Biochemist: The target is a bacterial DUF433 domain-containing protein: MTAELVDAIPLSRDAHGVYRIGGNRVTLDLVVRAFNRGATPEEIAQDFPSLQLPDIYQVIGYYLKHGTELAEYFDRRNREEQQMLEAHREEWSPRGLRERLLARRPNR

The starting antibody Fv is: VH: QVQLVQSGAEVKKPGASVKVSCKASGYSITDLYMHWVRQAPGQGLEWIGEFDPEDGETNYNEKFKSKATMTVDTSTNTAYMELSSLRSEDTAVYYCASTHPALHFGSLLYWGQGTLVTVSS VL: DIQMTQSPSSLSASVGDRVTITCSASSSRGLLYWYQQKPGKAPKLLIYDMDELLSGVPSRFSGSGSGTDYTFTISSLQPEDIATYYCQQSNDLSYTFGQGTKVEIK

Computed backbone of the complex, before any changes:
Amino acid sequence: MTAELVDAIPLSRDAHGVYRIGGNRVTLDLVVRAFNRGATPEEIAQDFPSLQLPDIYQVIGYYLKHGTELAEYFDRRNREEQQMLEAHREEWSPRGLRERLLARRPNR
Amino acid sequence: QVQLVQSGAEVKKPGASVKVSCKASGYSITDLYMHWVRQAPGQGLEWIGEFDPEDGETNYNEKFKSKATMTVDTSTNTAYMELSSLRSEDTAVYYCASTHPALHFGSLLYWGQGTLVTVSS
Amino acid sequence: DIQMTQSPSSLSASVGDRVTITCSASSSRGLLYWYQQKPGKAPKLLIYDMDELLSGVPSRFSGSGSGTDYTFTISSLQPEDIATYYCQQSNDLSYTFGQGTKVEIK
Repeated sequence: MTAELVDAIPLSRDAHGVYRIGGNRVTLDLVVRAFNRGATPEEIAQDFPSLQLPDIYQVIGYYLKHGTELAEYFDRRNREEQQMLEAHREEWSPRGLRERLLARRPNR
Repeated sequence: QVQLVQSGAEVKKPGASVKVSCKASGYSITDLYMHWVRQAPGQGLEWIGEFDPEDGETNYNEKFKSKATMTVDTSTNTAYMELSSLRSEDTAVYYCASTHPALHFGSLLYWGQGTLVTVSS
Repeated sequence: DIQMTQSPSSLSASVGDRVTITCSASSSRGLLYWYQQKPGKAPKLLIYDMDELLSGVPSRFSGSGSGTDYTFTISSLQPEDIATYYCQQSNDLSYTFGQGTKVEIK
């Protein structure tokens, strides 16, 4: 008899479209960024104590296999982050709209 | 955009308590990781704790675990921090600060204007 | 908890100089951020997650690091850059600021 071994990748999207690992607040972005900077899964587990080591390995494995598919996700995340980080008071003022358009930088 | 507006300056005697408020606008407080940070005169920044909106629990710096109590009131969109058993070394500016849940945790993007708490005999 | 050592505690430089500030973490490689604080004002986030410059922040500011050692650089100091700069590191449980670096113009 042969049993099929199937584990779901421990990633879930929250209400804001952010992938989180193992149902906690540590994001895919953070783990992937640490990995790309040279951290091992064991070091990542020490740096983010709420994560389980097997989940980190599964997520990194998924990233390594599906990096091209995830590129659009990371680009969107970066654009959303930069939009949130920009000075938002200019978007609220009708008088300042022209100045914001003339001074607005590309965020991509 | 999140704006954080804090209550005004307080003067207290040693042994008293103080409760500082931080009213959020532009976003629901139930979606913000609210932090409190203090800065003694002429000194650096010191993290007090973080309120987690997902489980309603607070993660305190061990140094402040018996000193500070952090709460939220969702009906007024306001966070609170109460400091007990005040001593002169608790004299500081107290900031609330937060991040949006779509950003990385620990990034303190939104800051209140600060509340000076002076403890003097 | 993470211990952060920031150096120097203060520095004085001329307009146009390259300014370098360092932070070292005691044990953890958590997330690292850089803040600017002007007198009487709340801190302002400049560098997100070690080396990501926030939109609207002048390009003369940059951050880098490896292992437990992190560097913040102002490539050409301007008069408006007079401030105190802080590094801050966090993991999902612990948040620590460096001691701060006061930057002044000669």

Structural biologist: All structures and binding changes here are computed predictions, not laboratory measurements.

Biochemist: With each chain numbered sequentially, H: and L: marking heavy and light, and target residues unprefixed, how does H:Y27I with L:L31R and L:S55D compare with the start?

Structural biologist: It probably matches it, so the start remains our baseline. L:D55 gains a salt bridge to R89 but sits against the like-charged E86, formerly a hydrogen-bond partner. L:R31 gives up leucine's packing on L30 and F48. Gains and losses may cancel.

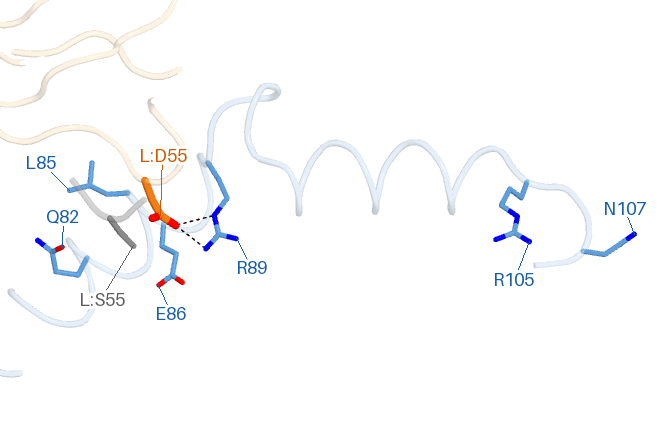
L:S55D near target E86 and R89, with the old side chain gray, the new one orange and target residues blue. Throughout, dashed lines are the polar contacts of just the one model drawn; the discussion ignores those that don't recur across predictions.

Biochemist: If we make H:H100F, H:H104M and L:L53W, do we lose affinity?

Structural biologist: Yes, predicted affinity falls, and the pose shifts. In CDR-H3, methionine loses the hydrogen bond from H:H104 to R33 and its packing on L30, a plausible cause. H:F100 still meets M84, and light position 53 makes no lasting contact either way.

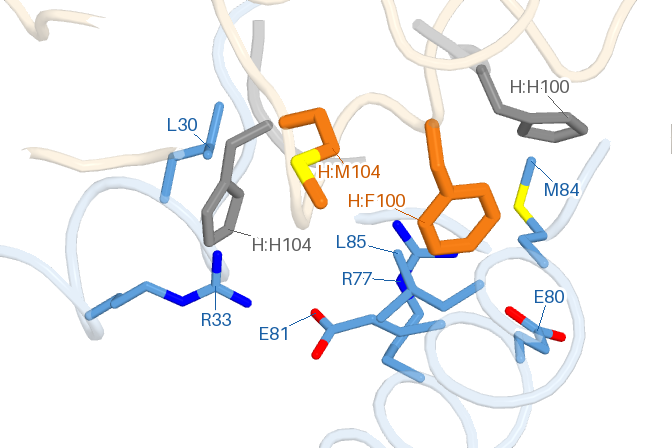
H:H104M and H:H100F with target L30, R33, E81 and M84.

Biochemist: Is H:E50P with H:F105L and L:L54Q a gain, a loss or neutral?

Structural biologist: A large predicted loss. The original residues provide a salt bridge to R25, aromatic packing around V26, L30 and F48, and contact with L85, respectively. The variant cannot be placed reliably, so there are no new contacts to interpret.

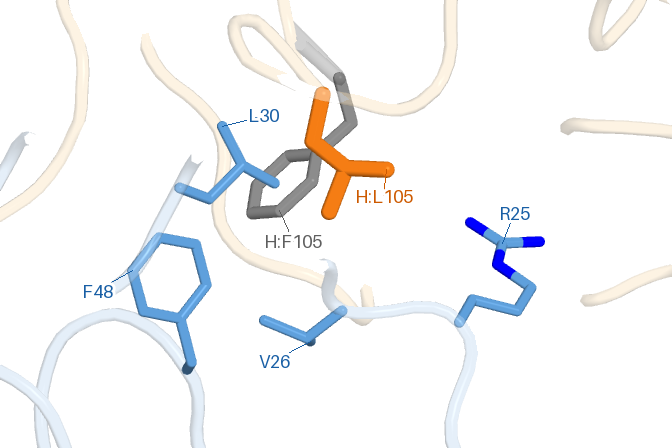
H:F105L with target R25, V26, L30 and F48.

Biochemist: How does L:D49E fare against the baseline?

Structural biologist: It probably performs about the same and is not kept. The longer CDR-L2 acid retains the salt bridge to R33, loses the one to R37 and approaches the acidic E81, apparently at little net cost.

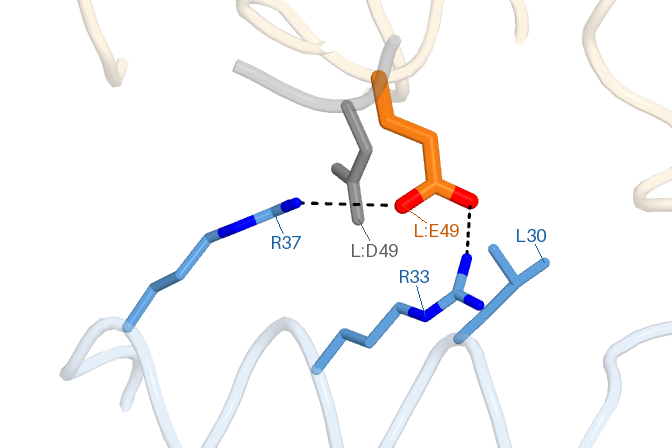
L:D49E with target R33 and R37.

Biochemist: Do H:F105W, H:L108P and L:L31F cost us affinity?

Structural biologist: No, we are predicted to gain it, and this becomes the baseline. H:W105 leaves the L30 and F48 patch for L85, while L:F31 covers that patch with a ring in place of leucine. Heavy position 108 stays out of steady contact, and H:H104 gains a hydrogen bond to E81. The aromatics may share the hydrophobic surface better, but no single substitution can be credited.

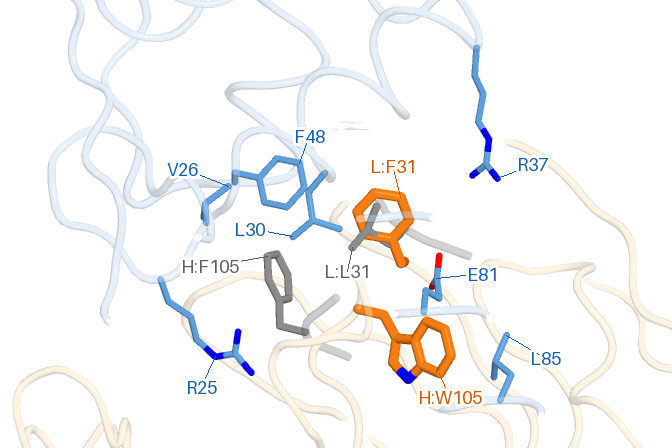
H:F105W and L:L31F with target L30, F48, E81 and L85.

Biochemist: How would you label H:A102D for binding?

Structural biologist: A predicted loss. Alanine rests against E80. Aspartate makes a backbone hydrogen bond to R77 but puts a negative charge beside E80, and repulsion probably dominates.

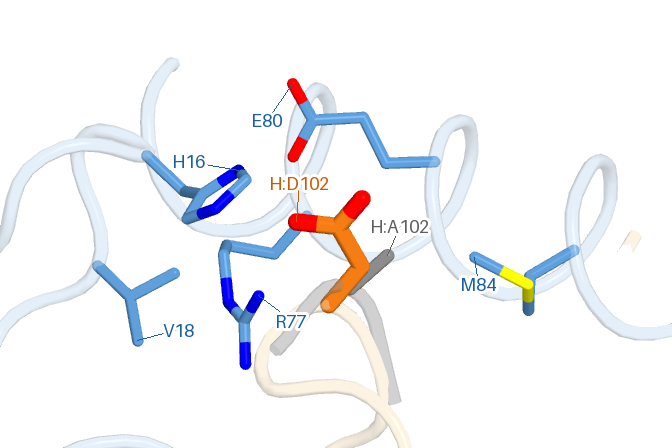
H:A102D with target R77, E80 and M84.

Biochemist: How does H:D31E with L:D92Y compare?

Structural biologist: It probably underperforms the baseline. H:E31 loses the hydrogen bond to H16. In CDR-L3, tyrosine lies against R25, V26 and L30, abandoning aspartate's hydrogen bonds to the S50 backbone and side chain. Either polar loss could matter.

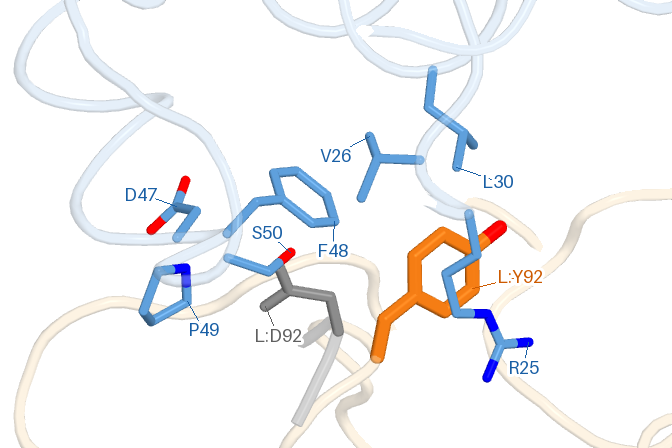
L:D92Y with target R25, V26, L30 and S50.

Biochemist: Would H:E54D, L:S55K and L:D92E weaken binding?

Structural biologist: Yes, predicted affinity falls sharply. L:K55 moves from L85 and R89 to E86, and packing on E81, F48 and P49 is lost elsewhere. Yet H:D54 gains a salt bridge to R20 and L:E92 keeps the S50 bonds, so the contacts do not readily explain so large a drop.

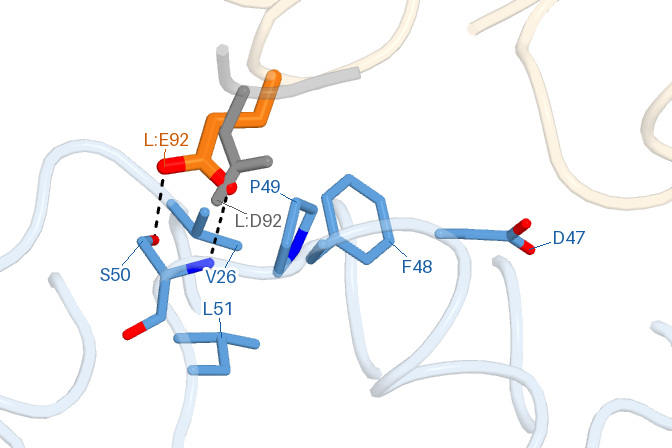
L:D92E with target V26, F48 and S50.

Biochemist: Gain, loss or neutral for H:Y110F?

Structural biologist: A predicted gain, and it joins the baseline. Tyrosine at this end of CDR-H3 only grazes M84, H88 and E91, whereas phenylalanine settles on M84. Removing the hydroxyl probably suits that nonpolar side chain.

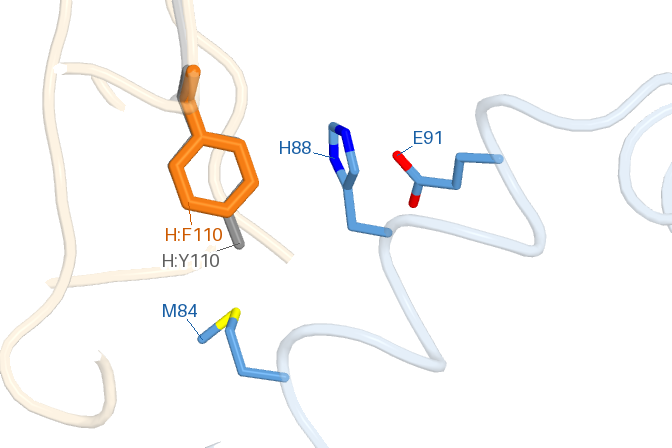
H:Y110F with target M84, H88 and E91.

Biochemist: How do H:D52Y and L:G30S affect the binder?

Structural biologist: The variant probably outperforms the baseline, and replaces it. In CDR-H2, H:Y52 trades a salt bridge with R20 for packing on R25, which also gains salt bridges from H:D55 and H:E57. L:S30 keeps glycine's backbone hydrogen bond to D47 and adds one through its hydroxyl. Either site, or both, could be responsible.

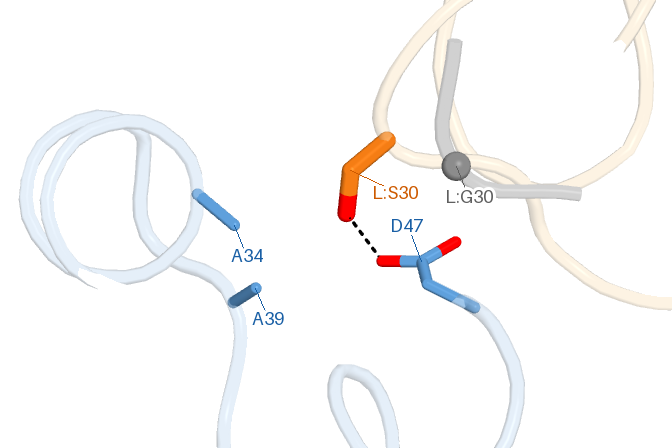
L:G30S with target A34, A39 and D47.

Biochemist: If we make L:S27M, L:R29Y and L:F31L, does affinity suffer?

Structural biologist: Yes, it is expected to fall. L:M27 reaches D47, and L:Y29 swaps a hydrogen bond to the Q46 backbone for contact with A34. Leucine keeps only L30 from the ring's contacts with L30, R33, A34 and F48, and L:S30 loses its D47 bonds. CDR-L1 seems to surrender more than it gains.

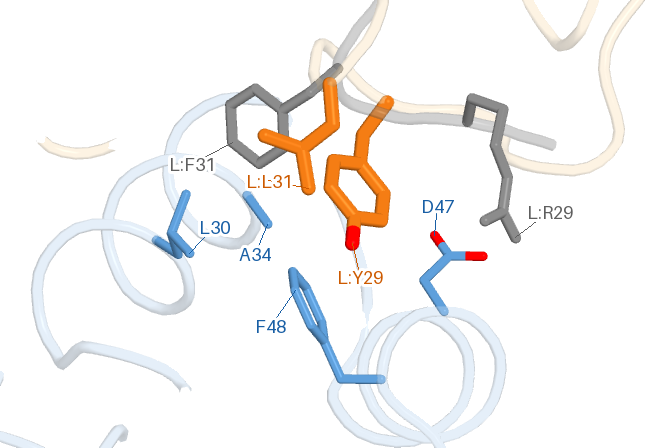
L:R29Y and L:F31L with target L30, A34, D47 and F48, the old binder laid onto the new pose.

Biochemist: What label does L:R29K get?

Structural biologist: Neutral in the prediction, so arginine stays. Lysine exchanges the Q46 backbone hydrogen bond for a salt bridge to D47, apparently an even trade.

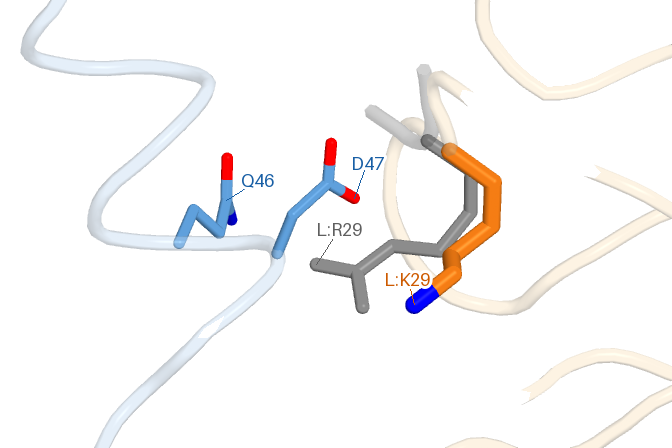
L:R29K with target Q46 and D47.

Biochemist: How does H:Y27F measure up?

Structural biologist: It probably matches the baseline, which is unchanged. Both rings lie against M84, suggesting that this CDR-H1 hydroxyl matters little.

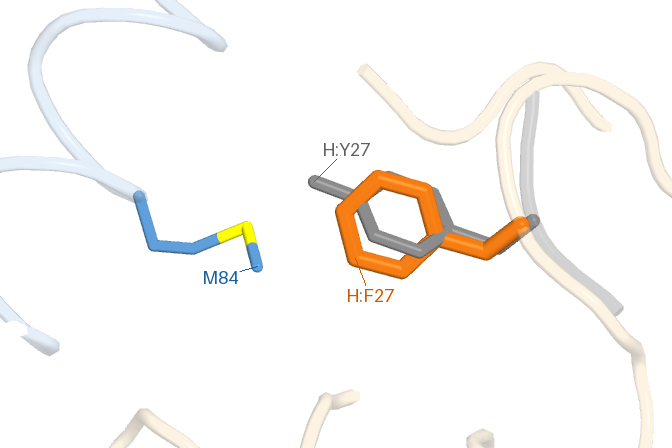
H:Y27F with target M84.

Biochemist: Do we lose affinity with H:Y52D, H:H104P and L:F31L?

Structural biologist: Yes, modelled affinity drops steeply. Proline still touches R33 and E81 but loses histidine's hydrogen bonds to them, having neither a polar side chain nor a backbone NH. H:D52 hardly reaches R25, the bridges from H:D55 and H:E57 disappear, and L:L31 loses R33 and A34. All three substitutions may contribute.

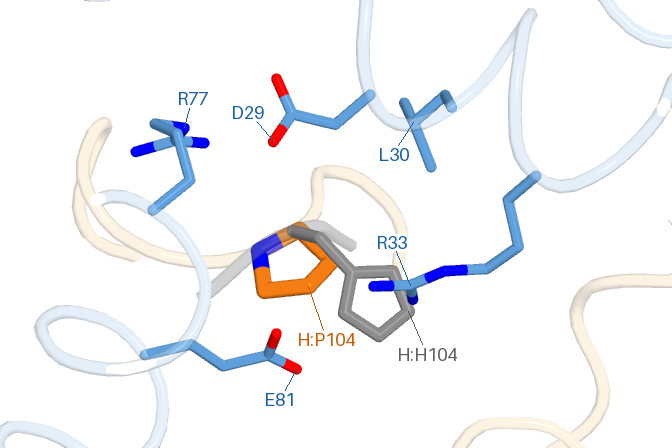
H:H104P with target R33 and E81.

Biochemist: How would you classify H:Y52L with L:S28R and L:D92E?

Structural biologist: As neutral for predicted binding, so none is carried forward. H:L52 only brushes R25, and the CDR-H2 bridges to it vanish. However, L:E92 leaves S50 to pair with R25, and L:R28 forms salt bridges to E43 and D47, which serine scarcely reaches. These new charge pairs may compensate.

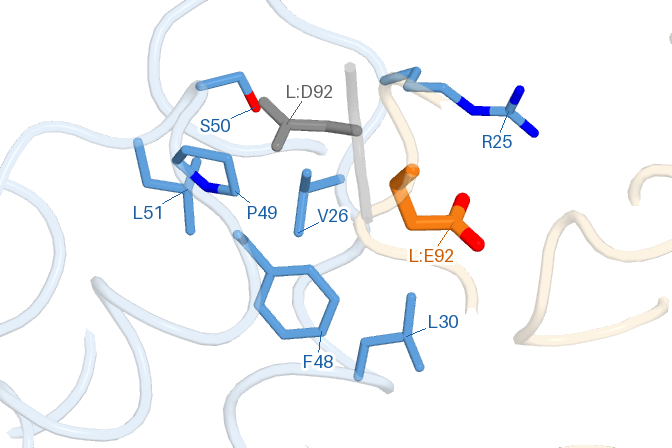
L:D92E with target R25, L30, F48 and S50.

Biochemist: How does H:Y52D with H:L103F and H:H104L compare?

Structural biologist: It probably underperforms the baseline by a wide margin. H:L104 touches E81 but has no hydrogen bonds to it or R33, H:F103 keeps M84 while exchanging L85 for E81, and H:D52 again loses the packing on R25. The damage may come from heavy positions 52 and 104, though neither is isolated.

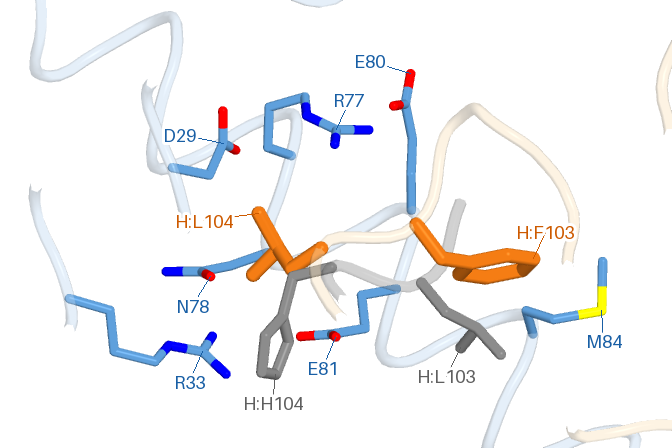
H:H104L and H:L103F with target R33, E81 and M84.

Biochemist: Which design comes out best overall?

Structural biologist: The one carrying H:D52Y, H:F105W, H:L108P, H:Y110F, L:G30S and L:L31F. It is predicted to bind far better than the start, with a confidently modelled interface: VH: QVQLVQSGAEVKKPGASVKVSCKASGYSITDLYMHWVRQAPGQGLEWIGEFYPEDGETNYNEKFKSKATMTVDTSTNTAYMELSSLRSEDTAVYYCASTHPALHWGSPLFWGQGTLVTVSS VL: DIQMTQSPSSLSASVGDRVTITCSASSSRSFLYWYQQKPGKAPKLLIYDMDELLSGVPSRFSGSGSGTDYTFTISSLQPEDIATYYCQQSNDLSYTFGQGTKVEIK

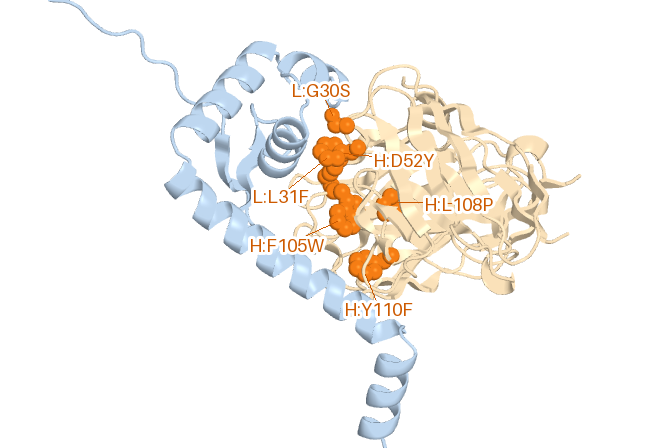
The final complex, with the target pale blue, the binder pale orange and side chains that differ from the start as orange spheres.

Biochemist: What does this target want from a binder?

Structural biologist: The predictions favor nonpolar cover on two patches. The helical M84 and L85 take H:L103 and H:W105, while L30 and F48 take an aromatic at L:F31. Phenylalanine is also preferred to tyrosine at heavy position 110, the only gain traced to a single substitution, although its M84 contact does not persist in the final model.

Around those patches they favor matched polar groups: H:H104 bonding to R33 and E81, H:Y52 and nearby acids around R25, L:S30 at D47, and L:D92 at S50. These preferences are less certain because they come from combined substitutions, and one variant changes both H:Y52 and L:D92 without net loss as new salt bridges form. Conservative swaps at H:Y27, L:R29 and L:D49 appear tolerated.

The predictions argue against an acid at heavy position 102, beside E80. Every variant that replaces H:H104 with a nonpolar residue, returns L:F31 to leucine or returns H:Y52 to aspartate is also expected to bind less well.